How does a nanobody grip a surface where greasy side chains lie among charged and polar ones? That was the problem posed by this site on CCR4-NOT transcription complex subunit 9 from flowering plants (Mesangiospermae). Its helices and loops offered hydrophobic surface to bury, but covering a polar group without giving it a partner costs energy.

Target sequence: MSIYLTIQVATFIVQKILLDDVGLRYICATAERFFAVGRVLATMVGSLVEQPSPRLLKHIIRCYLRLSDNARACEALRNCLPDMLRDATFSNCLRDDPTTKRWLQQLLHNVTAGNRVAAFQGGGLDHMLAN

Starting nanobody: QVQLVESGGGMVQPGGSLRLSCAASGFTFSSYSMSWVRRAPGKGPEWVSYISRDGSLILYADSVKGRFTISRDNAKNTLYLQMNSLKPEDTALYYCARERFGFFNFDYWGQGTQVTVSS

The predicted pose of the binder on its target:
Amino acid sequence: MSIYLTIQVATFIVQKILLDDVGLRYICATAERFFAVGRVLATMVGSLVEQPSPRLLKHIIRCYLRLSDNARACEALRNCLPDMLRDATFSNCLRDDPTTKRWLQQLLHNVTAGNRVAAFQGGGLDHMLAN
Amino acid sequence: QVQLVESGGGMVQPGGSLRLSCAASGFTFSSYSMSWVRRAPGKGPEWVSYISRDGSLILYADSVKGRFTISRDNAKNTLYLQMNSLKPEDTALYYCARERFGFFNFDYWGQGTQVTVSS
């Protein structure tokens, strides 16, 4: 099984967990879980520049949009959502996918216009000093 | 090899100002988002500010909003942090960090420059 297929399966599993209310609550219960999931998704966004995949991009955007349904996670996303999703990097990739474009627009609205709440403690910086 | 070298730290009285610089080499500076991170004595790291590759997105921690200004000069491969109205709570070792994919995926940072704010 290729590494690319393994990444696609892992992304699908993460999406299924997040779409379930219990799954979202579990992932967002601690900063550790939230930043681990968010960091993996961000690494996958980076890989799409080299090997574009509209289907993988769709799943990643849906995962981040789902995370933004949790208030604390949404506040953290304001500061850490990959800037490649905020600029024109994927504009051509999304031109023919109005559903994913709408999801991205909603995600960007949520992280800029949402209610301010207390963020996770530590902000995920253990990665900088520990790993 | 990637290098990030911070400078401009020092001792200053409360209310004073300092300007930090970070000289980048060994990579295409304009292709990377950058952050300032600080570590106060006896505390864990605290993210301070972020600037995107072209400078179009700038973010600040609430504790520094209105007092600190991040900027970059891609022609000079240099990141800056202008710090005004400094408080004793700003005393820390300040690091320049290169971010790859968001979510604090920092892959390189410098040795830091010390900022000390005391009367």
């Amino acid at each position: 099984m290729s590494i690319y297929l393994t990444i696609q399966v892992a992304t699908f599993i993460v999406q299924k967990i997040l779409l379930d209310d219990v799954g979202l609550r579990y992932i967002c219960a601690t900063a550790e879980r939230f930043f681990a999931v968010g960091r993996v998704l961000a690494t996958m966004v980076g890989s799409l520049v080299e090997q574009p995949s509209p289907r993988l991009l769709k799943h990643i955007i849906r995962c981040y949009l789902r995370l933004s349904d949790n208030a604390r996670a949404c506040e953290a996303l304001r500061n850490c959502l990959p800037d490649m999703l905020r600029d024109a990097t994927f504009s051509n990739c999304l031109r023919d996918d109005p559903t994913t474009k709408r999801w991205l627009q909603q995600l960007l609205h949520n992280v800029t216009a949402g209610n301010r709440v207390a963020a996770f403690q530590g902000g995920g910086l253990d990665h900088m000093l520990a790993n | 090899q990637v290098q990030l070298v911070e400078s401009g730290g020092g001792m200053v009285q409360p209310g004073g100002s300092l300007r930090l610089s970070c000289a980048a080499s060994g990579f295409t500076f304009s292709s990377y988002s950058m952050s300032w991170v600080r570590r106060a004595p006896g505390k864990g790291p605290e993210w301070v500010s972020y600037i995107s590759r072209d400078g179009s997105l700038i973010l600040y921690a609430d504790s520094v909003k209105g007092r600190f200004t991040i900027s970059r000069d891609n022609a000079k491969n240099t990141l800056y942090l202008q710090m005004n109205s400094l408080k004793p709570e700003d005393t820390a070792l300040y690091y320049c960090a290169r971010e790859r994919f968001g979510f604090f995926n920092f892959d390189y940072w410098g040795q830091g420059t010390q900022v000390t704010v005391s009367s």

All structures and outcomes here were computed rather than measured, so the predicted effects on binding may be mistaken. Numbering runs sequentially along each chain and follows no antibody scheme.

## Round 1: p.Arg53Lys and p.Phe101Tyr

The pair p.Arg53Lys in CDR2 and p.Phe101Tyr in CDR3 was superior to the starting design by the score. Binder Arg53 had formed a salt bridge with target Asp87, whereas Lys53 paired with Asp83. Binder Phe101 had rested on target Ala42, Thr43 and Gly46, while Tyr101 lay against Gly46 and Met84.

The whole nanobody also shifted. Among other changes, its Ser52 met target Asn79, and its Phe103 lost a backbone hydrogen bond to target Cys80. Neither mutation could be credited alone, and both were carried forward.

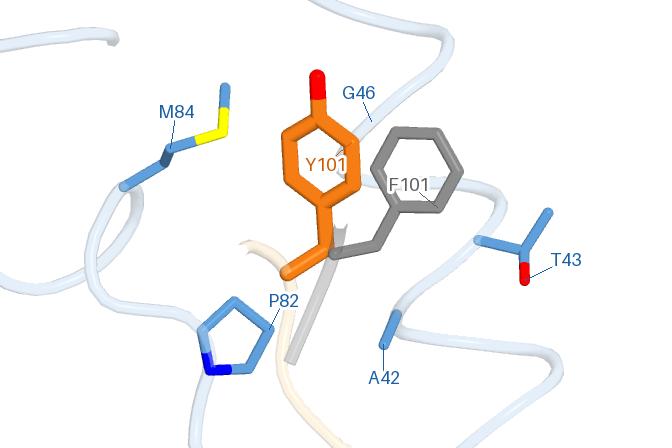
The p.Phe101Tyr site, with the old side chain in gray, the new one in orange, and target Ala42, Thr43, Gly46, Pro82 and Met84 in blue. Throughout, dashed lines are the polar contacts of just the one model drawn; the text follows the consensus of the predictions, so the two can differ.

## Round 2: p.Leu57Tyr

With p.Leu57Tyr in CDR2, the variant was superior by the score to the best design so far. Leucine had leaned only on target Asn79. Tyrosine kept that contact, reached Phe35, Ala76, Cys80 and Ala119, and hydrogen bonded to the backbone of target Phe120.

A broad ring with a polar tip probably suited this junction of hydrophobic helix surface and loop backbone. Binder Ser56 gave up a hydrogen bond to target Asn79, while binder Leu59 and Phe104 gained contacts with target Gln121 and Leu125, respectively. Tyr57 was kept.

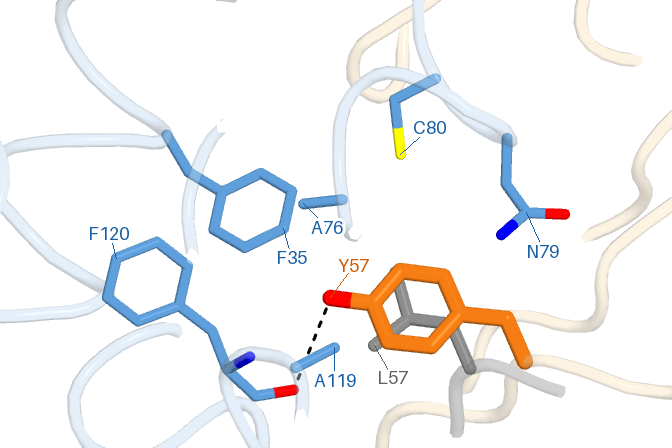
The p.Leu57Tyr site among target Phe35, Ala76, Asn79, Cys80, Ala119 and Phe120.

## Round 3: p.Tyr101Ile

In CDR3, p.Tyr101Ile proved superior by the score. Where tyrosine had touched target Gly46 and Met84, isoleucine settled against Ala42, Gly46 and Pro82. Those target residues offer no side-chain hydrogen bonds, so a compact, branched hydrocarbon plausibly fitted them better than a long phenol. Binder Phe104 lost its contact with target Leu125. Ile101 joined Lys53 and Tyr57 in the best design so far.

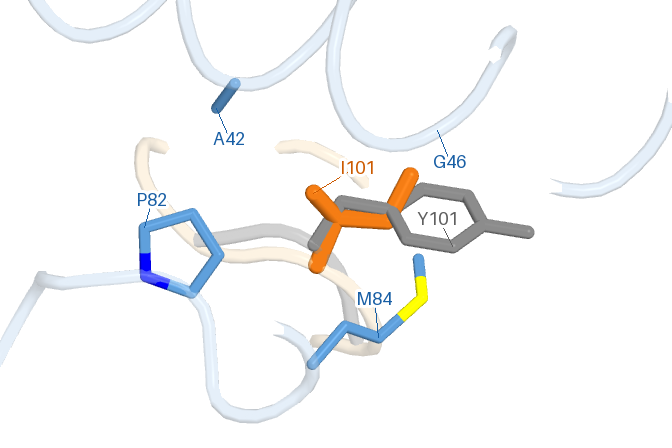
The p.Tyr101Ile site beside target Ala42, Gly46, Pro82 and Met84.

## Round 4: p.Tyr50Met and p.Leu59Arg

Combining p.Tyr50Met and p.Leu59Arg, both in CDR2, gave a design far inferior by the score. Binder Tyr50 had only grazed target Asn79 and Cys80, while Leu59 had sat against target Phe35 and Gln121. The variant could not be placed reliably, so its contacts were unknown. A charge beside Phe35 may have been costly, or the ring at position 50 may have supported neighbouring binder residues. Neither mutation was kept.

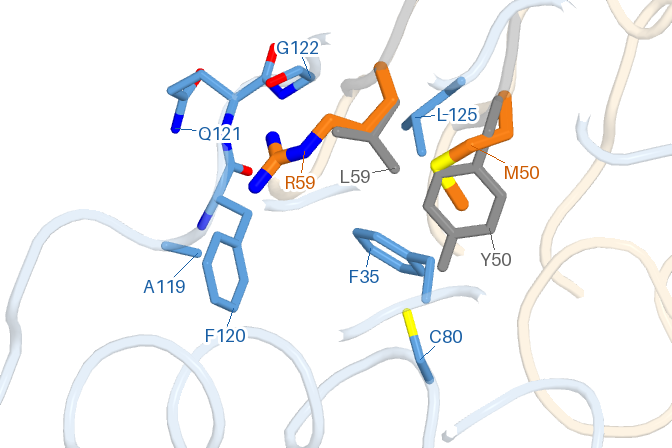
The p.Leu59Arg and p.Tyr50Met variant laid onto the earlier pose, near target residues including Phe35, Cys80 and Gln121.

## Round 5: p.Tyr57Phe

By the score, p.Tyr57Phe in CDR2 was far inferior to the best design so far. The ring still touched target Phe35, Ala76, Asn79, Cys80 and Ala119, but the hydrogen bond to the Phe120 backbone was gone. Since the two side chains differ only by a hydroxyl, this was a clean comparison, and it suggested that the polar anchor supplied much of tyrosine's value. Tyr57 stayed.

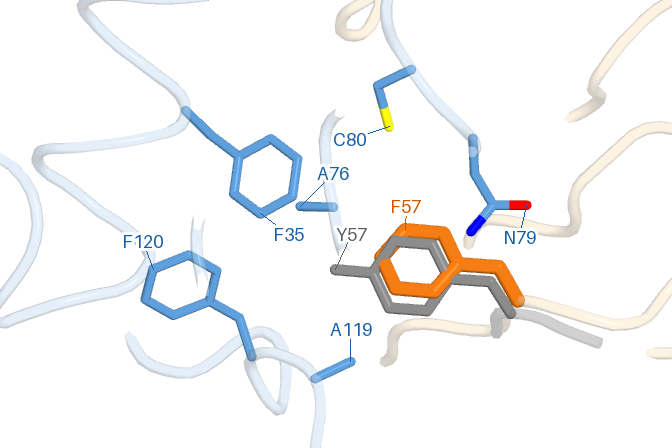
The p.Tyr57Phe site with target Phe35, Ala76, Asn79, Cys80, Ala119 and Phe120.

## Round 6: p.Tyr50Ser and p.Asn105Asp

Together, p.Tyr50Ser in CDR2 and p.Asn105Asp in CDR3 were far inferior by the score. Before the change, binder Tyr50 had brushed target Asn79 and Cys80, and Asn105 had hydrogen bonded to target Thr43. Afterwards, no trustworthy arrangement of the complex emerged. Aspartate adds a charge and lacks the amide's hydrogen bond donor, while serine leaves empty space where a ring had been. Either could have been responsible, and both were dropped.

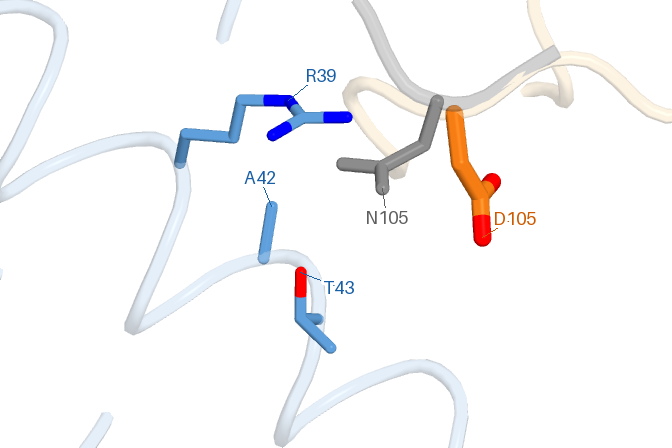
The p.Asn105Asp site, with the variant overlaid on the earlier pose beside target Arg39, Ala42 and Thr43.

## Round 7: p.Asp54Ala

The CDR2 mutation p.Asp54Ala came out far inferior by the score. Aspartate had made only glancing contact with target Asn79, and alanine made no consistent contact at all. The interface did not explain so large a loss. Asp54, which was retained, may have helped shape its own loop, as aspartates in turns often do.

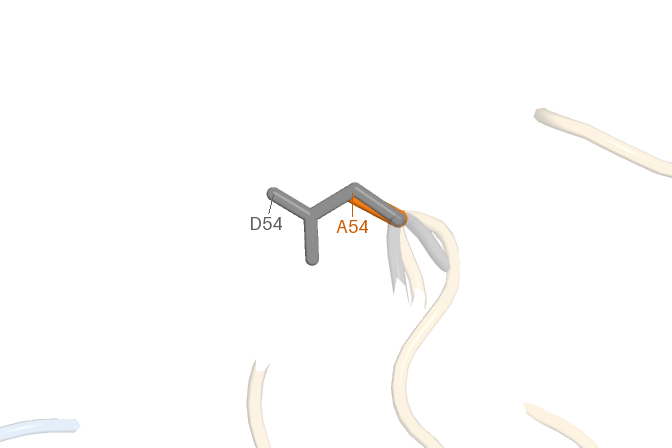
The p.Asp54Ala site, with the old binder laid onto the new pose and no target residue close enough to draw.

## Round 8: p.Gly102Ser

Introducing p.Gly102Ser into CDR3 left the design far inferior by the score. Glycine had lain just within reach of target Ala42 and Cys80, and the serine variant had no dependable pose. Glycine tolerates tight spaces and backbone angles that other residues resist, and either property might have mattered between binder Ile101 and Phe103. Gly102 remained.

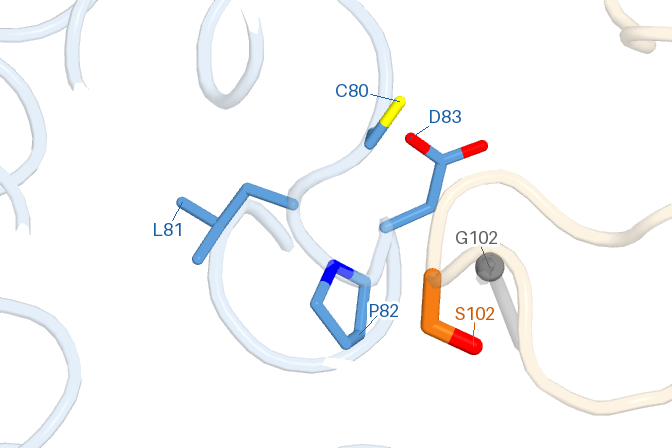
The p.Gly102Ser variant superimposed on the earlier pose, beside target Cys80, Leu81, Pro82 and Asp83.

## Round 9: p.Ile101Tyr and p.Asn105Ser

The CDR3 combination of p.Ile101Tyr and p.Asn105Ser was far inferior by the score. Tyrosine kept isoleucine's contacts with target Ala42 and Gly46 but exchanged Pro82 for Met84. The shorter Ser105 lost the hydrogen bond to target Thr43 and merely skimmed Arg39, Ala42 and Thr43.

Binder Phe103 also lost its backbone hydrogen bond to target Arg39, and new contacts with target Leu125 and Leu129 evidently did not compensate. The result agreed with round 3, though serine's share could not be separated. Neither mutation was adopted.

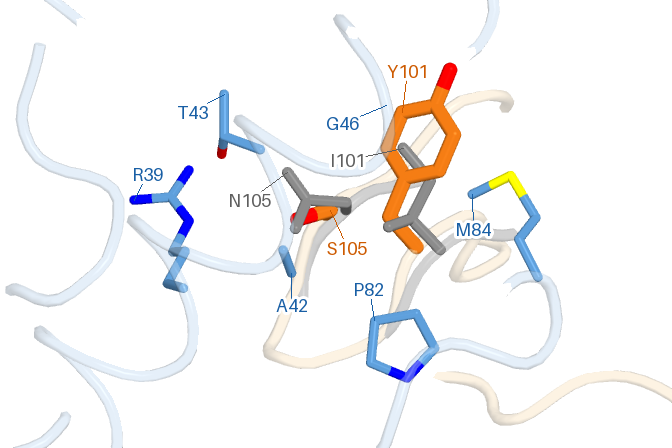
The p.Ile101Tyr and p.Asn105Ser sites facing target Arg39, Ala42, Thr43, Gly46, Pro82 and Met84.

## Round 10: p.Ile101Thr

On its own, p.Ile101Thr made the nanobody far inferior by the score. Threonine touched target Met84 in place of Ala42, Gly46 and Pro82. Binder Phe104 regained target Leu125, but the bond from the Phe103 backbone to target Arg39 disappeared again. Threonine is branched like isoleucine but smaller and polar, so branching alone seemed insufficient for this nonpolar patch. Ile101 held its place.

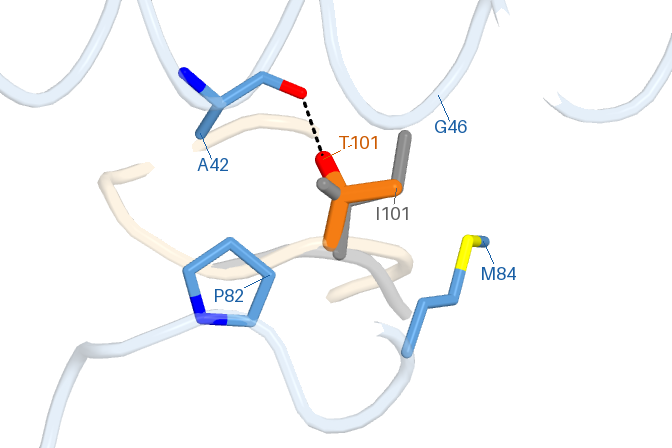
The p.Ile101Thr site next to target Ala42, Gly46, Pro82 and Met84.

## Round 11: p.Phe103Glu

The variant carrying p.Phe103Glu in CDR3 was far inferior by the score. Phenylalanine had nestled among target Phe34, Phe35, Gly38, Arg39, Ala42, Tyr64, Leu77 and Cys80, with its backbone bonded to Arg39. Glutamate made only faint contact with Ala36, Arg39 and Val40, and the nanobody adopted a different pose. Stripping water from a carboxylate to bury it in a largely hydrophobic pocket was probably too expensive, even with an arginine nearby. Phe103 was retained.

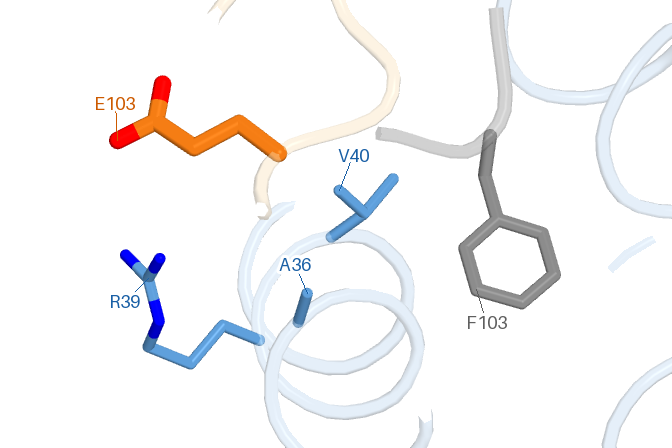
The p.Phe103Glu site near target Ala36, Arg39 and Val40, with the old binder laid onto the new pose.

## Round 12: p.Ser31Thr

In CDR1, p.Ser31Thr was about level with the best design so far by the score. Both residues only brushed target Asp83, so the extra methyl group apparently had little to gain or disturb at this edge of the interface. It was not carried forward.

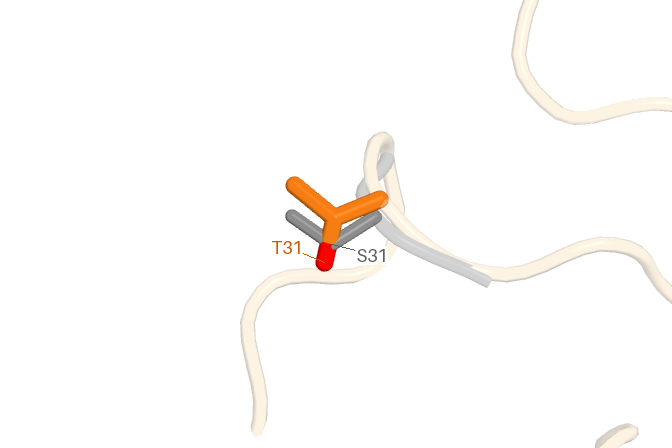
The p.Ser31Thr site, with no target residue near enough to be drawn.

## Round 13: p.Leu59Val and p.Asn105His

Pairing p.Leu59Val in CDR2 with p.Asn105His in CDR3 proved far inferior by the score. Leucine had rested on target Phe35 and Gln121, whereas valine only grazed Phe120, Gln121, Gly122 and Leu125. Binder Tyr57 lost Phe35 as well.

Histidine preserved the hydrogen bond to target Thr43, added one to the Arg39 backbone, and lay against Arg39, Ala42 and Thr43. Binder Asp62 also gained a bond to the backbone of target Gly123. Uncovering Phe35 may have outweighed these additions, although histidine could have carried its own cost. Both mutations were set aside.

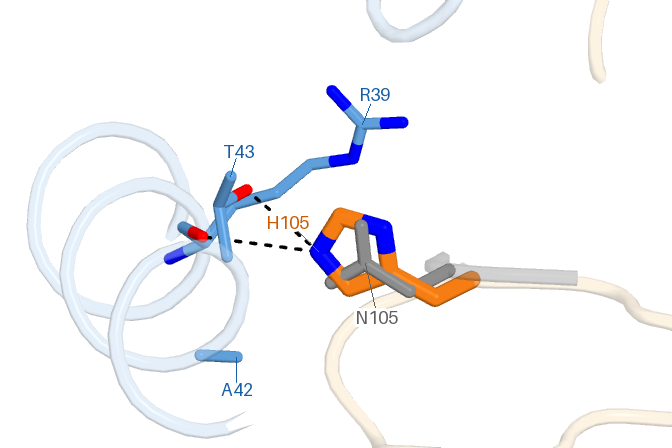
The p.Asn105His site alongside target Arg39, Ala42 and Thr43.

## Round 14: p.Tyr57Phe and p.Ile101Tyr

By the score, p.Tyr57Phe with p.Ile101Tyr was far inferior. Binder Phe57 lacked the bond to the target Phe120 backbone and retained only Asn79 and Ala119. Binder Tyr101 touched target Gly46 and Met84, abandoning Ala42 and Pro82. Both residues had already been disfavored in single comparisons, and combining them brought no rescue, so neither was kept.

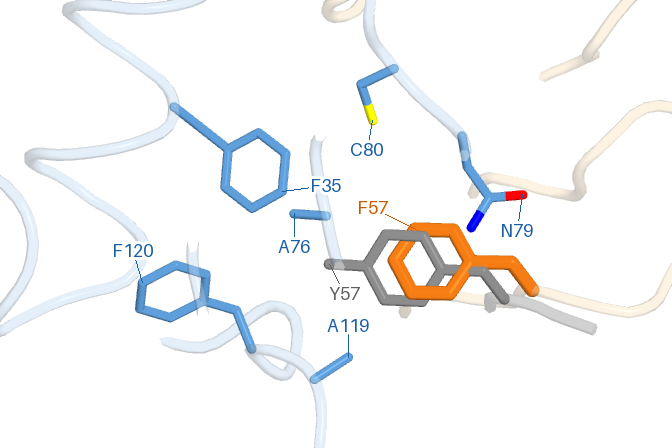
The p.Tyr57Phe site shown against target Phe35, Ala76, Asn79, Cys80, Ala119 and Phe120.

## Round 15: p.Ser33Gln and p.Asp54Tyr

A design with p.Ser33Gln in CDR1 and p.Asp54Tyr in CDR2 was far inferior by the score. Both original residues had lightly touched target Asn79. Gln33 just reached target Asp83, and Tyr54 found no lasting partner.

Farther away, binder Ile101 traded target Pro82 for Met84, and Phe103 lost its backbone bond to target Arg39. The damage may therefore have been indirect. Losing Asp54 was a plausible cause given round 7, but Gln33 could not be cleared, and both mutations were discarded.

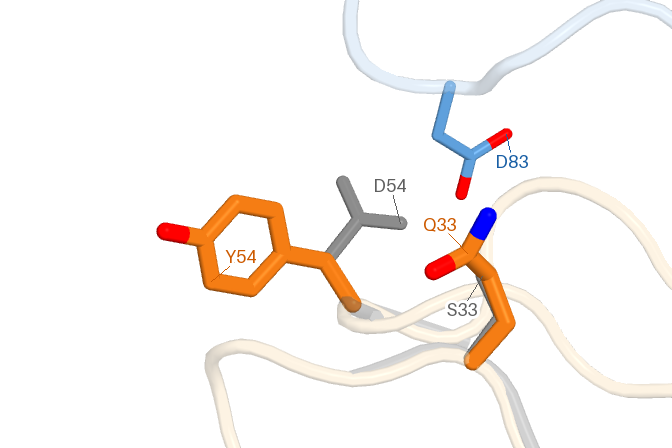
The p.Ser33Gln and p.Asp54Tyr sites with target Asp83, showing the old binder laid onto the new pose.

## What the predictions favored

The best design overall came from round 3 and was far superior to the start by the score. Relative to the start, it carried p.Arg53Lys, p.Leu57Tyr and p.Phe101Ile.

Final nanobody: QVQLVESGGGMVQPGGSLRLSCAASGFTFSSYSMSWVRRAPGKGPEWVSYISKDGSYILYADSVKGRFTISRDNAKNTLYLQMNSLKPEDTALYYCARERIGFFNFDYWGQGTQVTVSS

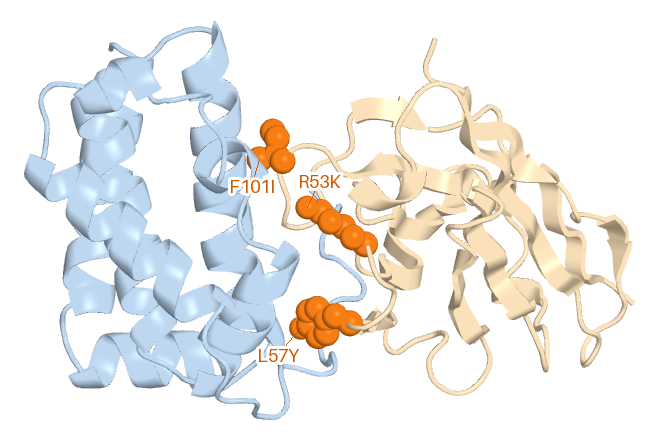
The whole final complex, with the target in pale blue, the binder in pale orange, and side chains that differ from the start as orange spheres.

The predictions favored two aromatic anchors on the binder: Phe103 in the hydrophobic pocket between target helices, and Tyr57 with its hydroxyl reaching the target Phe120 backbone. Around them, they favored nonpolar Ile101 against target Ala42, Gly46 and Pro82, and glycine at position 102. Binder Leu59 covered target Phe35, Lys53 paired with target Asp83, and Asn105 bonded to target Thr43, although none of these was varied alone. Framework Val37 and Trp47, with CDR3 Phe104 and Phe106, extended the modelled hydrophobic contact over target Leu125, Met128 and Leu129.

The changes to avoid, as predicted, were a carboxylate at binder position 103, loss of the hydroxyl at 57, tyrosine or threonine at 101, and serine at 102. Asp54 and, less certainly, Tyr50 were also best left alone, even though they hardly touched the target.